Researcher: The target is a Fur family transcriptional regulator from Sphingobacteriaceae.

Target sequence: MNTIEAQAYENLLLKNGLKRTGARLQVLDVLTHRNSATSQPYLENVIGKDIDRVTLYRILKTFEEKGIIHRVLDKQGTANYAICSSSCTENHHHDEHVHFNCNNCLRVYCLDDVKIPSLKIEKGFKIEDMNLIVSGICKDCNQAN

Starting minibinder sequence: QSRFERYALEILDMIERRGAGENSLSDDEYAEELMRRARRAIRSFPDEEERRRALAVIKLLIRFNLSRDLSRRIMRRI

Co-folded model of the target and the binder:
């Protein structure tokens, strides 16, 4: 993690009312440099030498509550995390989440540019969050043909 | 690298001034200027892996400091 990466992560933490800690910077660095959502086992394996599981869980929970990251389950039921757009806020789910599950590499991708179609549902129901899951072959696996 | 650090700080300053209402550019003009500065910062690295890392960091700055609509305009172009 270079000086500029650390400054960008510190800016993100400050913007969200969080104190800078080495553990928080490490988690942000891992999440920032992956091109897909990051599984919890992957995080534990990469960071677990420096940060115990309880501390990692608390960091992830805090980041989710602040709207810094969001959580999505893969096909195996494993939690995956990705950094949200800057428009995400605490308990705010105006971002319509489209996720792509690759059947080949099993990675979960966040498709930030894809919009979920408008839904008409029965009166009396209030939509607070929408998540569309699409399955297929991801860009990287499709290019490897 | 000190050159990338300077460019990244300029980008952050430009973002902060926009959020404070101190920038008069239209959304399109602002997006164009910010992209120009981001590309200059990325090109300061000769190595592809360093450019990829620099791009990731610049995208992070954009995502968490600009409005959603403006961020999406910029992200699609870089």
């Amino acid at each position: 993690m270079n000086t500029i990466e650390a400054q960008a992560y510190e800016n993100l933490l400050l913007k969200n009312g969080l104190k800078r800690t080495g553990a928080r910077l490490q988690v942000l660095d891992v999440l920032t440099h992956r091109n897909s959502a990051t599984s919890q086992p992957y995080l534990e394996n990469v960071i677990g030498k420096d940060i115990d599981r309880v501390t990692l869980y608390r960091i992830l929970k805090t980041f989710e509550e602040k709207g810094i990251i969001h959580r999505v389950l893969d096909k195996q039921g494993t939690a995956n995390y990705a950094i949200c757009s800057s428009s995400c806020t605490e308990n705010h789910h105006h971002d319509e989440h489209v996720h792509f599950n690759c059947n080949n590499c099993l990675r979960v991708y966040c498709l930030d540019d894809v919009k979920i179609p408008s839904l008409k549902i029965e009166k009396g129901f209030k939509i607070e969050d929408m998540n569309l899951i699409v399955s297929g072959i991801c860009k990287d696996c499709n290019q490897a043909n | 690298q000190s050159r990338f650090e300077r460019y990244a700080l300029e980008i952050l300053d430009m973002i902060e001034r926009r959020g404070a209402g101190e920038n008069s550019l239209s959304d399109d003009e602002y997006a164009e200027e910010l992209m120009r500065r981001a590309r200059r910062a990325i090109r300061s690295f000769p190595d592809e892996e360093e450019r990829r890392r620099a791009l990731a960091v610049i995208k992070l700055l954009i995502r968490f400091n600009l409005s959603r609509d403006l961020s999406r305009r910029i992200m699609r172009r870089i």

Modeller: All structures and binding effects discussed here are computed, not measured.

Researcher: What does F64M/R72A do to the starting binder?

Modeller: Predicted binding is weaker, so the start remains our baseline, the best design so far. Binder F64, on helix 3, sits against target L12, I68 and I83, while binder R72, on helix 4, has no consistent partner. A flexible methionine may fill that hydrophobic patch less well than a ring, but the mutant cannot be placed reliably, and neither mutation is tested alone.

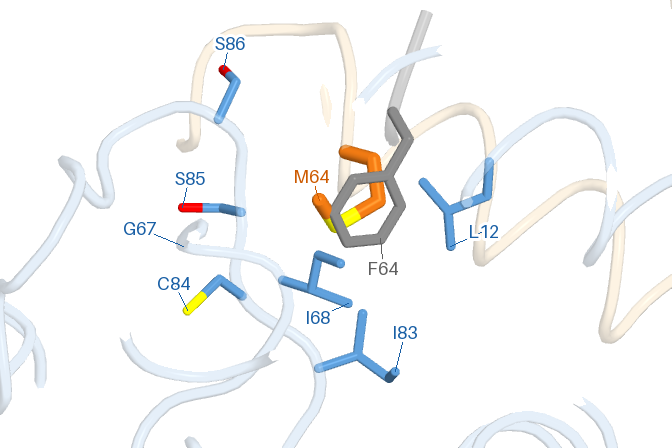
F64M, with the old side chain gray, the new one orange and target residues, including L12, I68 and I83, blue. Only one of the repeated predictions is pictured each time, with dashes for its possible hydrogen bonds; the text counts only contacts that most of the models share.

Researcher: What about F4L/R68K?

Modeller: It gives much weaker predicted binding and is dropped. Binder F4, on helix 1, rests against target I4, and binder R68, on helix 4, grazes target S87. Both mutations keep the general chemistry while shortening the reach. That might matter, but there is no trustworthy model of the new complex to show it.

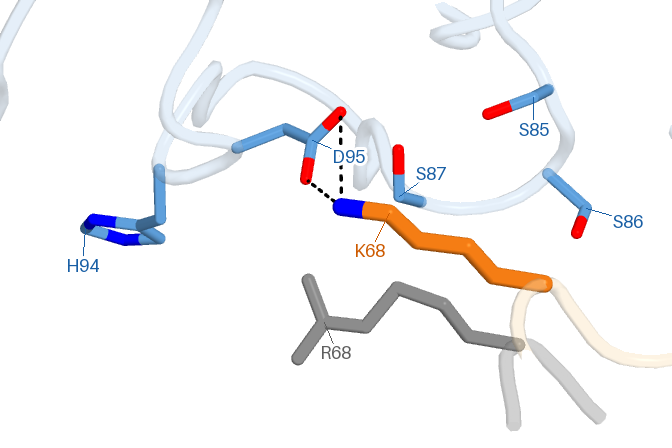
Binder R68K near target S85, S86 and S87.

Researcher: And F4W/R68F, at the same positions?

Modeller: Predicted binding is about the same, and the baseline stays. Binder W4 still covers target I4, binder F68 lies against target S86 and S87, and binder A56 gains contact with target T32. A larger ring seems tolerable at position 4, and position 68 needs no positive charge in this pairing.

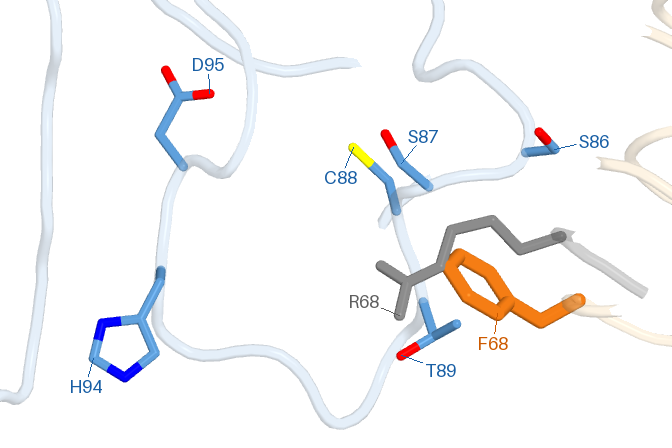
Binder R68F near target S86 and S87.

Researcher: How does E5L/L61R fare?

Modeller: It leaves predicted binding essentially unchanged and is not kept. On helix 1, binder L5 meets target I4 as the glutamate did. On helix 3, binder R61 retains the contact with target A8 and reaches target N11, its long carbon chain perhaps standing in for leucine. Meanwhile, the binder's own A8 loses contact with target I4.

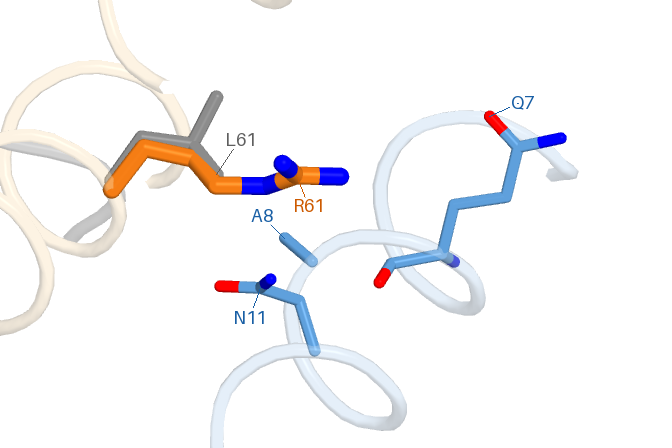
Binder L61R beside target Q7, A8 and N11.

Researcher: What happens with L12I/M14F?

Modeller: Predicted binding is stronger, making this the baseline. Both positions are on helix 1. Binder residue 12 trades a faint contact with target N11 for faint ones with target I4 and Q7, while residue 14 has no regular partner before or after. Elsewhere, binder E16 now rests against target N11 and hydrogen-bonds to it, and binder R52 bonds to the backbone of target H33. The benefit may therefore come indirectly, from how the helices settle.

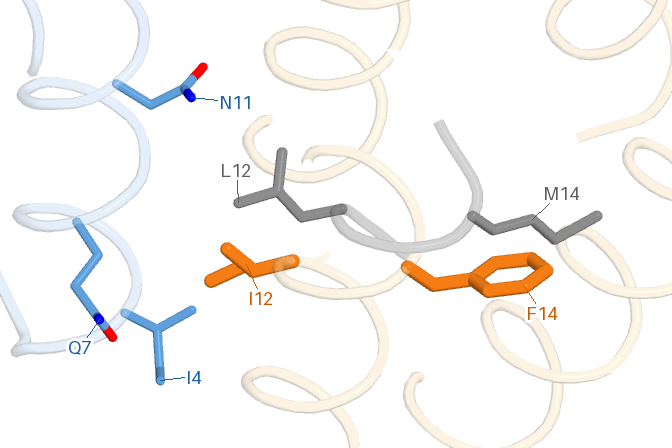
Binder L12I/M14F with target I4, Q7 and N11.

Researcher: From there, what does R63K/F64N do?

Modeller: The pair weakens predicted binding and is discarded. On helix 3, binder R63 hydrogen-bonds to the backbone of target C84 and leans on S85, whereas lysine only brushes them. Binder N64 keeps target L12 and bonds to target N11, but gives up I68 and I83. Binder E16 also loses its packing against target N11. A new hydrogen bond apparently cannot make up for these losses.

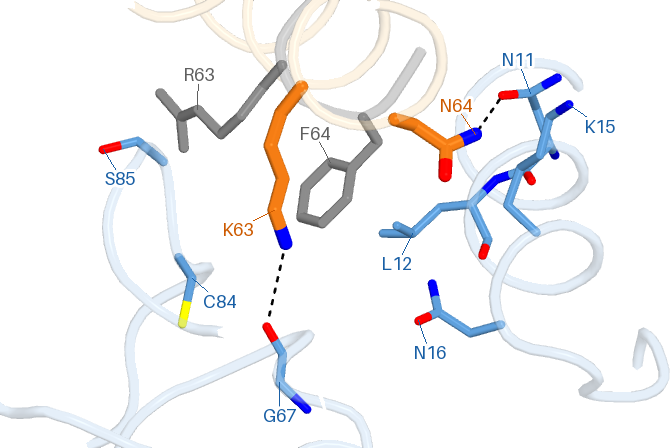
Binder R63K/F64N with target N11, L12, C84 and S85.

Researcher: How about I12Q/R68Q?

Modeller: Binding is predicted to be weaker, so the baseline holds. Binder residue 12 remains peripheral, now skimming target Q7 and N11. In the baseline, binder R68 hydrogen-bonds to the backbone of target S86, a bond glutamine does not keep. Binder A56 gains target T32, but binder L61 loses target A8, and binder E16 and N65 lose, respectively, packing and a hydrogen bond with target N11. Such scattered changes suggest a shifted fit.

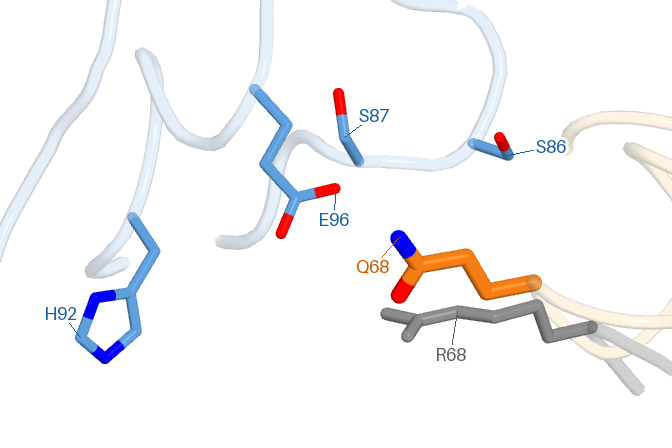
Binder R68Q near target S86 and S87.

Researcher: What comes of R52L/F64S?

Modeller: Predicted binding is far weaker, and neither mutation is kept. On helix 3, a leucine side chain cannot make binder R52's hydrogen bond to the backbone of target H33, and serine is small and polar for the patch formed by target L12, I68 and I83. Either could contribute, though the mutant's placement is too uncertain to tell.

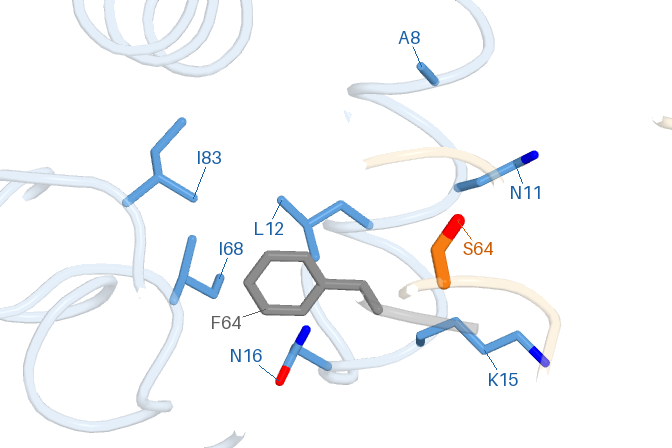
Binder F64S with target L12, I68 and I83.

Researcher: And I11T/D47N?

Modeller: This design has stronger predicted binding and becomes the baseline. Neither binder position, 11 on helix 1 or 47 in a loop, consistently touches the target before or after. Binder E5 picks up contact with target I4, while binder N65 loses its hydrogen bond to target N11. These contacts do not explain the gain.

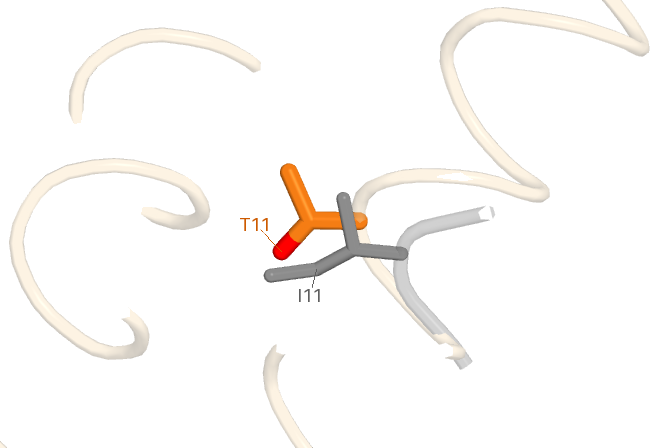
Binder I11T, with no target residue close enough to be drawn.

Researcher: What is the effect of E16R/L60R?

Modeller: Predicted binding weakens sharply, so the pair is rejected. In the baseline, binder E16 hydrogen-bonds to target N11, and binder L60, on helix 3, nestles among target Y9, L12, T32 and I83. No dependable arrangement emerges for the mutant. Burying a charge in that largely hydrophobic pocket is a plausible cause, although the charge reversal at position 16 may contribute.

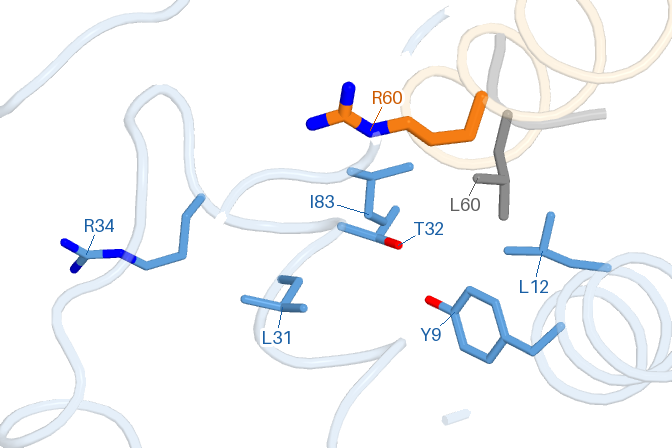
Binder L60R with target Y9, L12, T32 and I83.

Researcher: Where does R53K/N65K lead?

Modeller: To much weaker predicted binding, leaving the baseline in place. On helix 3, binder R53 forms salt bridges with target E5 and D29 and hydrogen-bonds to target H33, while binder N65 bonds to target K15. Lysine at 53 keeps the charge but lacks arginine's broad, flat group for engaging several partners, and lysine at 65 could repel target K15. Both are inferences, since the new binding geometry is unresolved.

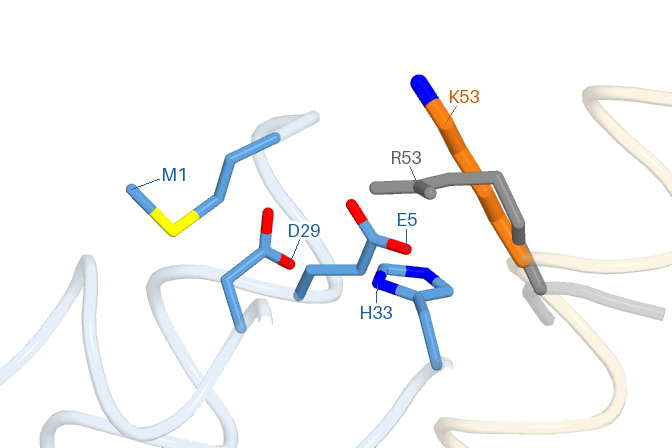
Binder R53K with target E5, D29 and H33.

Researcher: What about A8Q/I12E?

Modeller: The predicted binding is far weaker, and the design is set aside. Binder A8, on helix 1, fits against target I4, whereas glutamine only skims target I4, A8 and N11. Binder residue 12 swaps a light touch on target I4 for one on N11. Binder L9 also loses target I4, and binder E16 loses its hold on target N11. The longer polar side chains may keep helix 1 from seating closely.

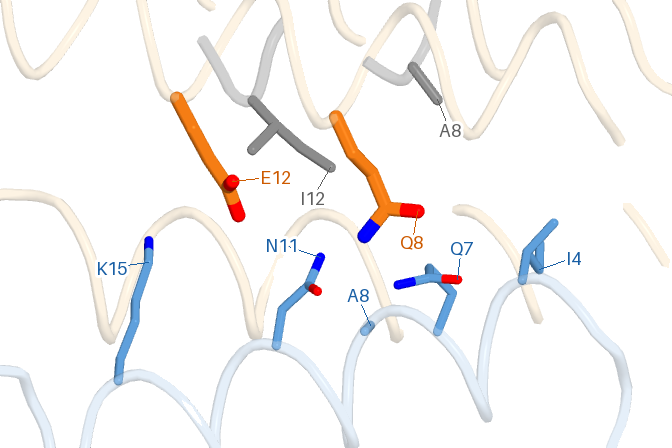
Binder A8Q/I12E near target I4, A8 and N11, with the old binder laid onto the new pose.

Researcher: How does E16V/A38I compare?

Modeller: It strengthens predicted binding and is carried forward. Binder V16 still lies against target N11, without glutamate's hydrogen bond, so that bond appears dispensable here. Binder residue 38, on helix 2, makes no lasting target contact in either form. New contacts join binder L9 to target Q7, binder F45 to target I4 and binder V57 to target A8. That suggests a snugger fit, which cannot be credited to either mutation alone.

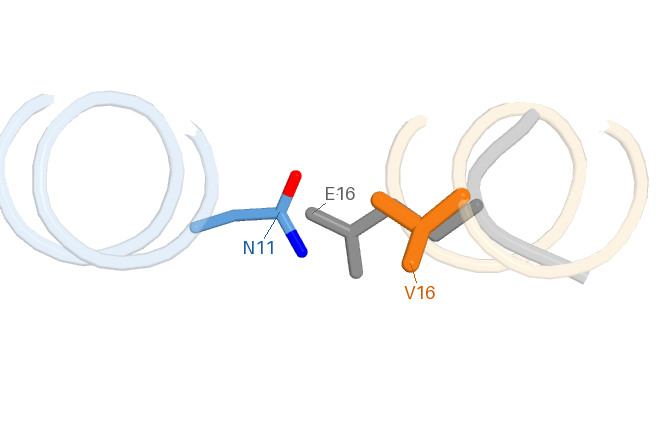
Binder E16V beside target N11.

Researcher: What does F45A/R73E do?

Modeller: Predicted binding comes out stronger, and this becomes the baseline. Trimming binder F45, in a loop, removes its contact with target I4, while binder residue 73, on helix 4, has no stable partner either way. Binder F4 now settles against target I4, and binder E5 touches and hydrogen-bonds to target T3. Removing the ring may make room for helix 1, though the charge reversal could also matter.

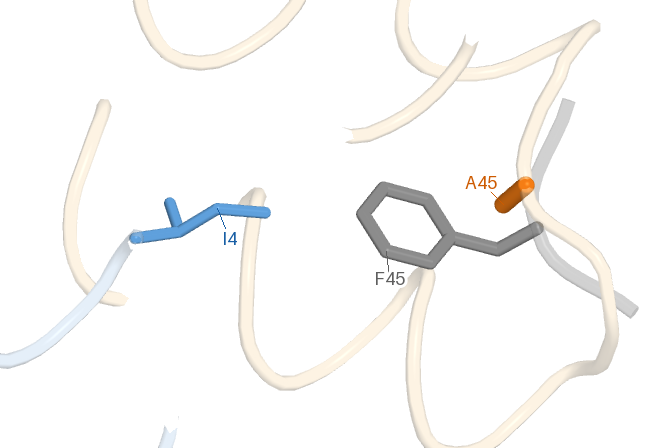
Binder F45A near target I4.

Researcher: And E50S/A56T?

Modeller: There is no appreciable change in predicted binding, so the baseline stands. On helix 3, serine loses binder E50's hydrogen bond to target N2, while the larger T56 presses against target T32 and H33, which alanine hardly reaches. Binder I12 gains target A8, but binder L60 loses target I83. The gains and losses may cancel.

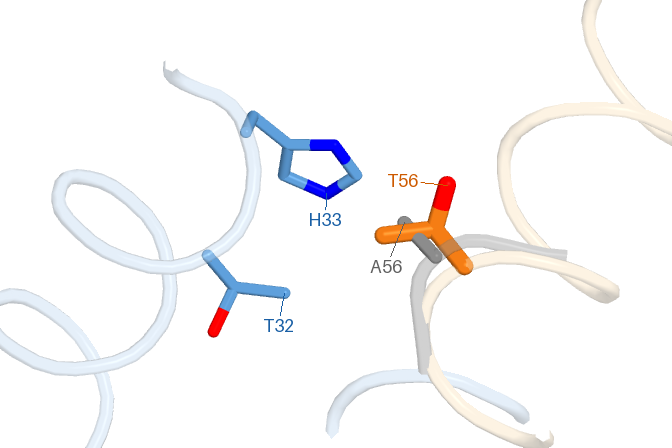
Binder A56T beside target T32 and H33.

Researcher: What happens with E50A/L61Y?

Modeller: Predicted binding is much weaker, and the pair is dropped. Binder A50 cannot bond to target N2, while binder Y61 keeps contact with target A8 and hydrogen-bonds to its backbone. New polar links to target D29, E96 and K115 appear, but binder E5 loses target T3 and binder V16 loses target N11. Since E50S/A56T gives up the N2 bond without an overall penalty, I suspect the bulky tyrosine displaces helix 1, though no design isolates it.

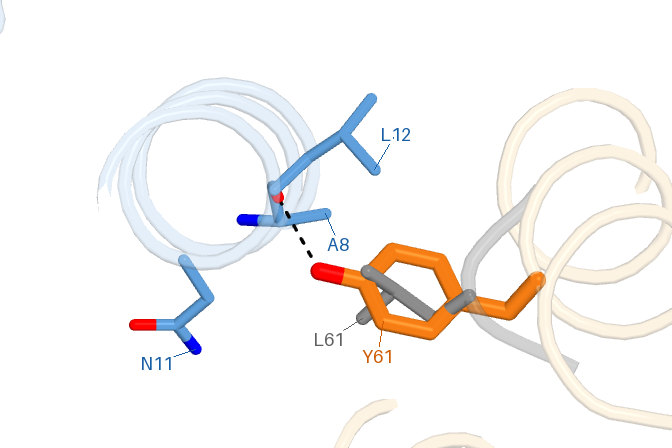
Binder L61Y beside target A8, N11 and L12.

Researcher: Which design is best overall?

Modeller: The one carrying I11T/L12I/M14F/E16V/A38I/F45A/D47N/R73E. Its predicted binding is far stronger than the start's, and its interface is modelled with confidence.

Final sequence: QSRFERYALETIDFIVRRGAGENSLSDDEYAEELMRRIRRAIRSAPNEEERRRALAVIKLLIRFNLSRDLSREIMRRI

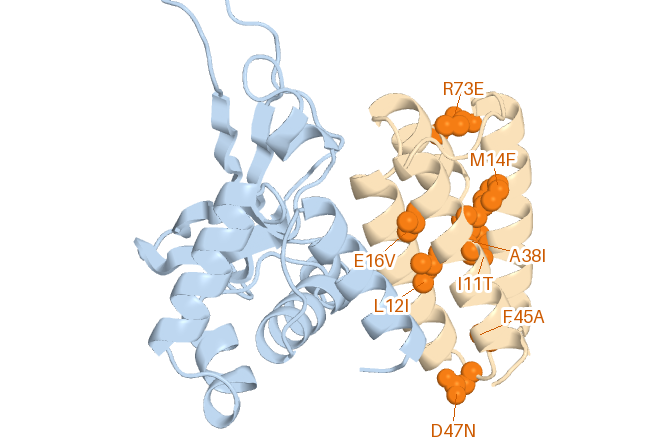
The whole final complex, with the target pale blue, the binder pale orange and side chains that differ from the start as orange spheres.

Researcher: So what does this target want from a binder?

Modeller: The predictions favor a hydrophobic face on helix 3: binder L60 and F64 covering target Y9, L12, I68 and I83, with binder V57 and L61 against target A8. Beside it, they favor arginine at binder position 53, pairing with target E5 and resting against H33. On helix 1, an aromatic binder residue 4, a small A8 and an aliphatic L9 surround target I4, while binder E5 bonds to target T3 and binder V16 meets target N11.

Predicted binding suffers in designs that replace binder F64 with methionine or a small polar residue, put a charge at 60 or tyrosine at 61, use lysines at 53 and 65, or place long polar side chains at 8 and 12. Each warning rests on paired mutations. The gains come from changes at the rim of the interface or away from it, with the central helix 3 residues left intact.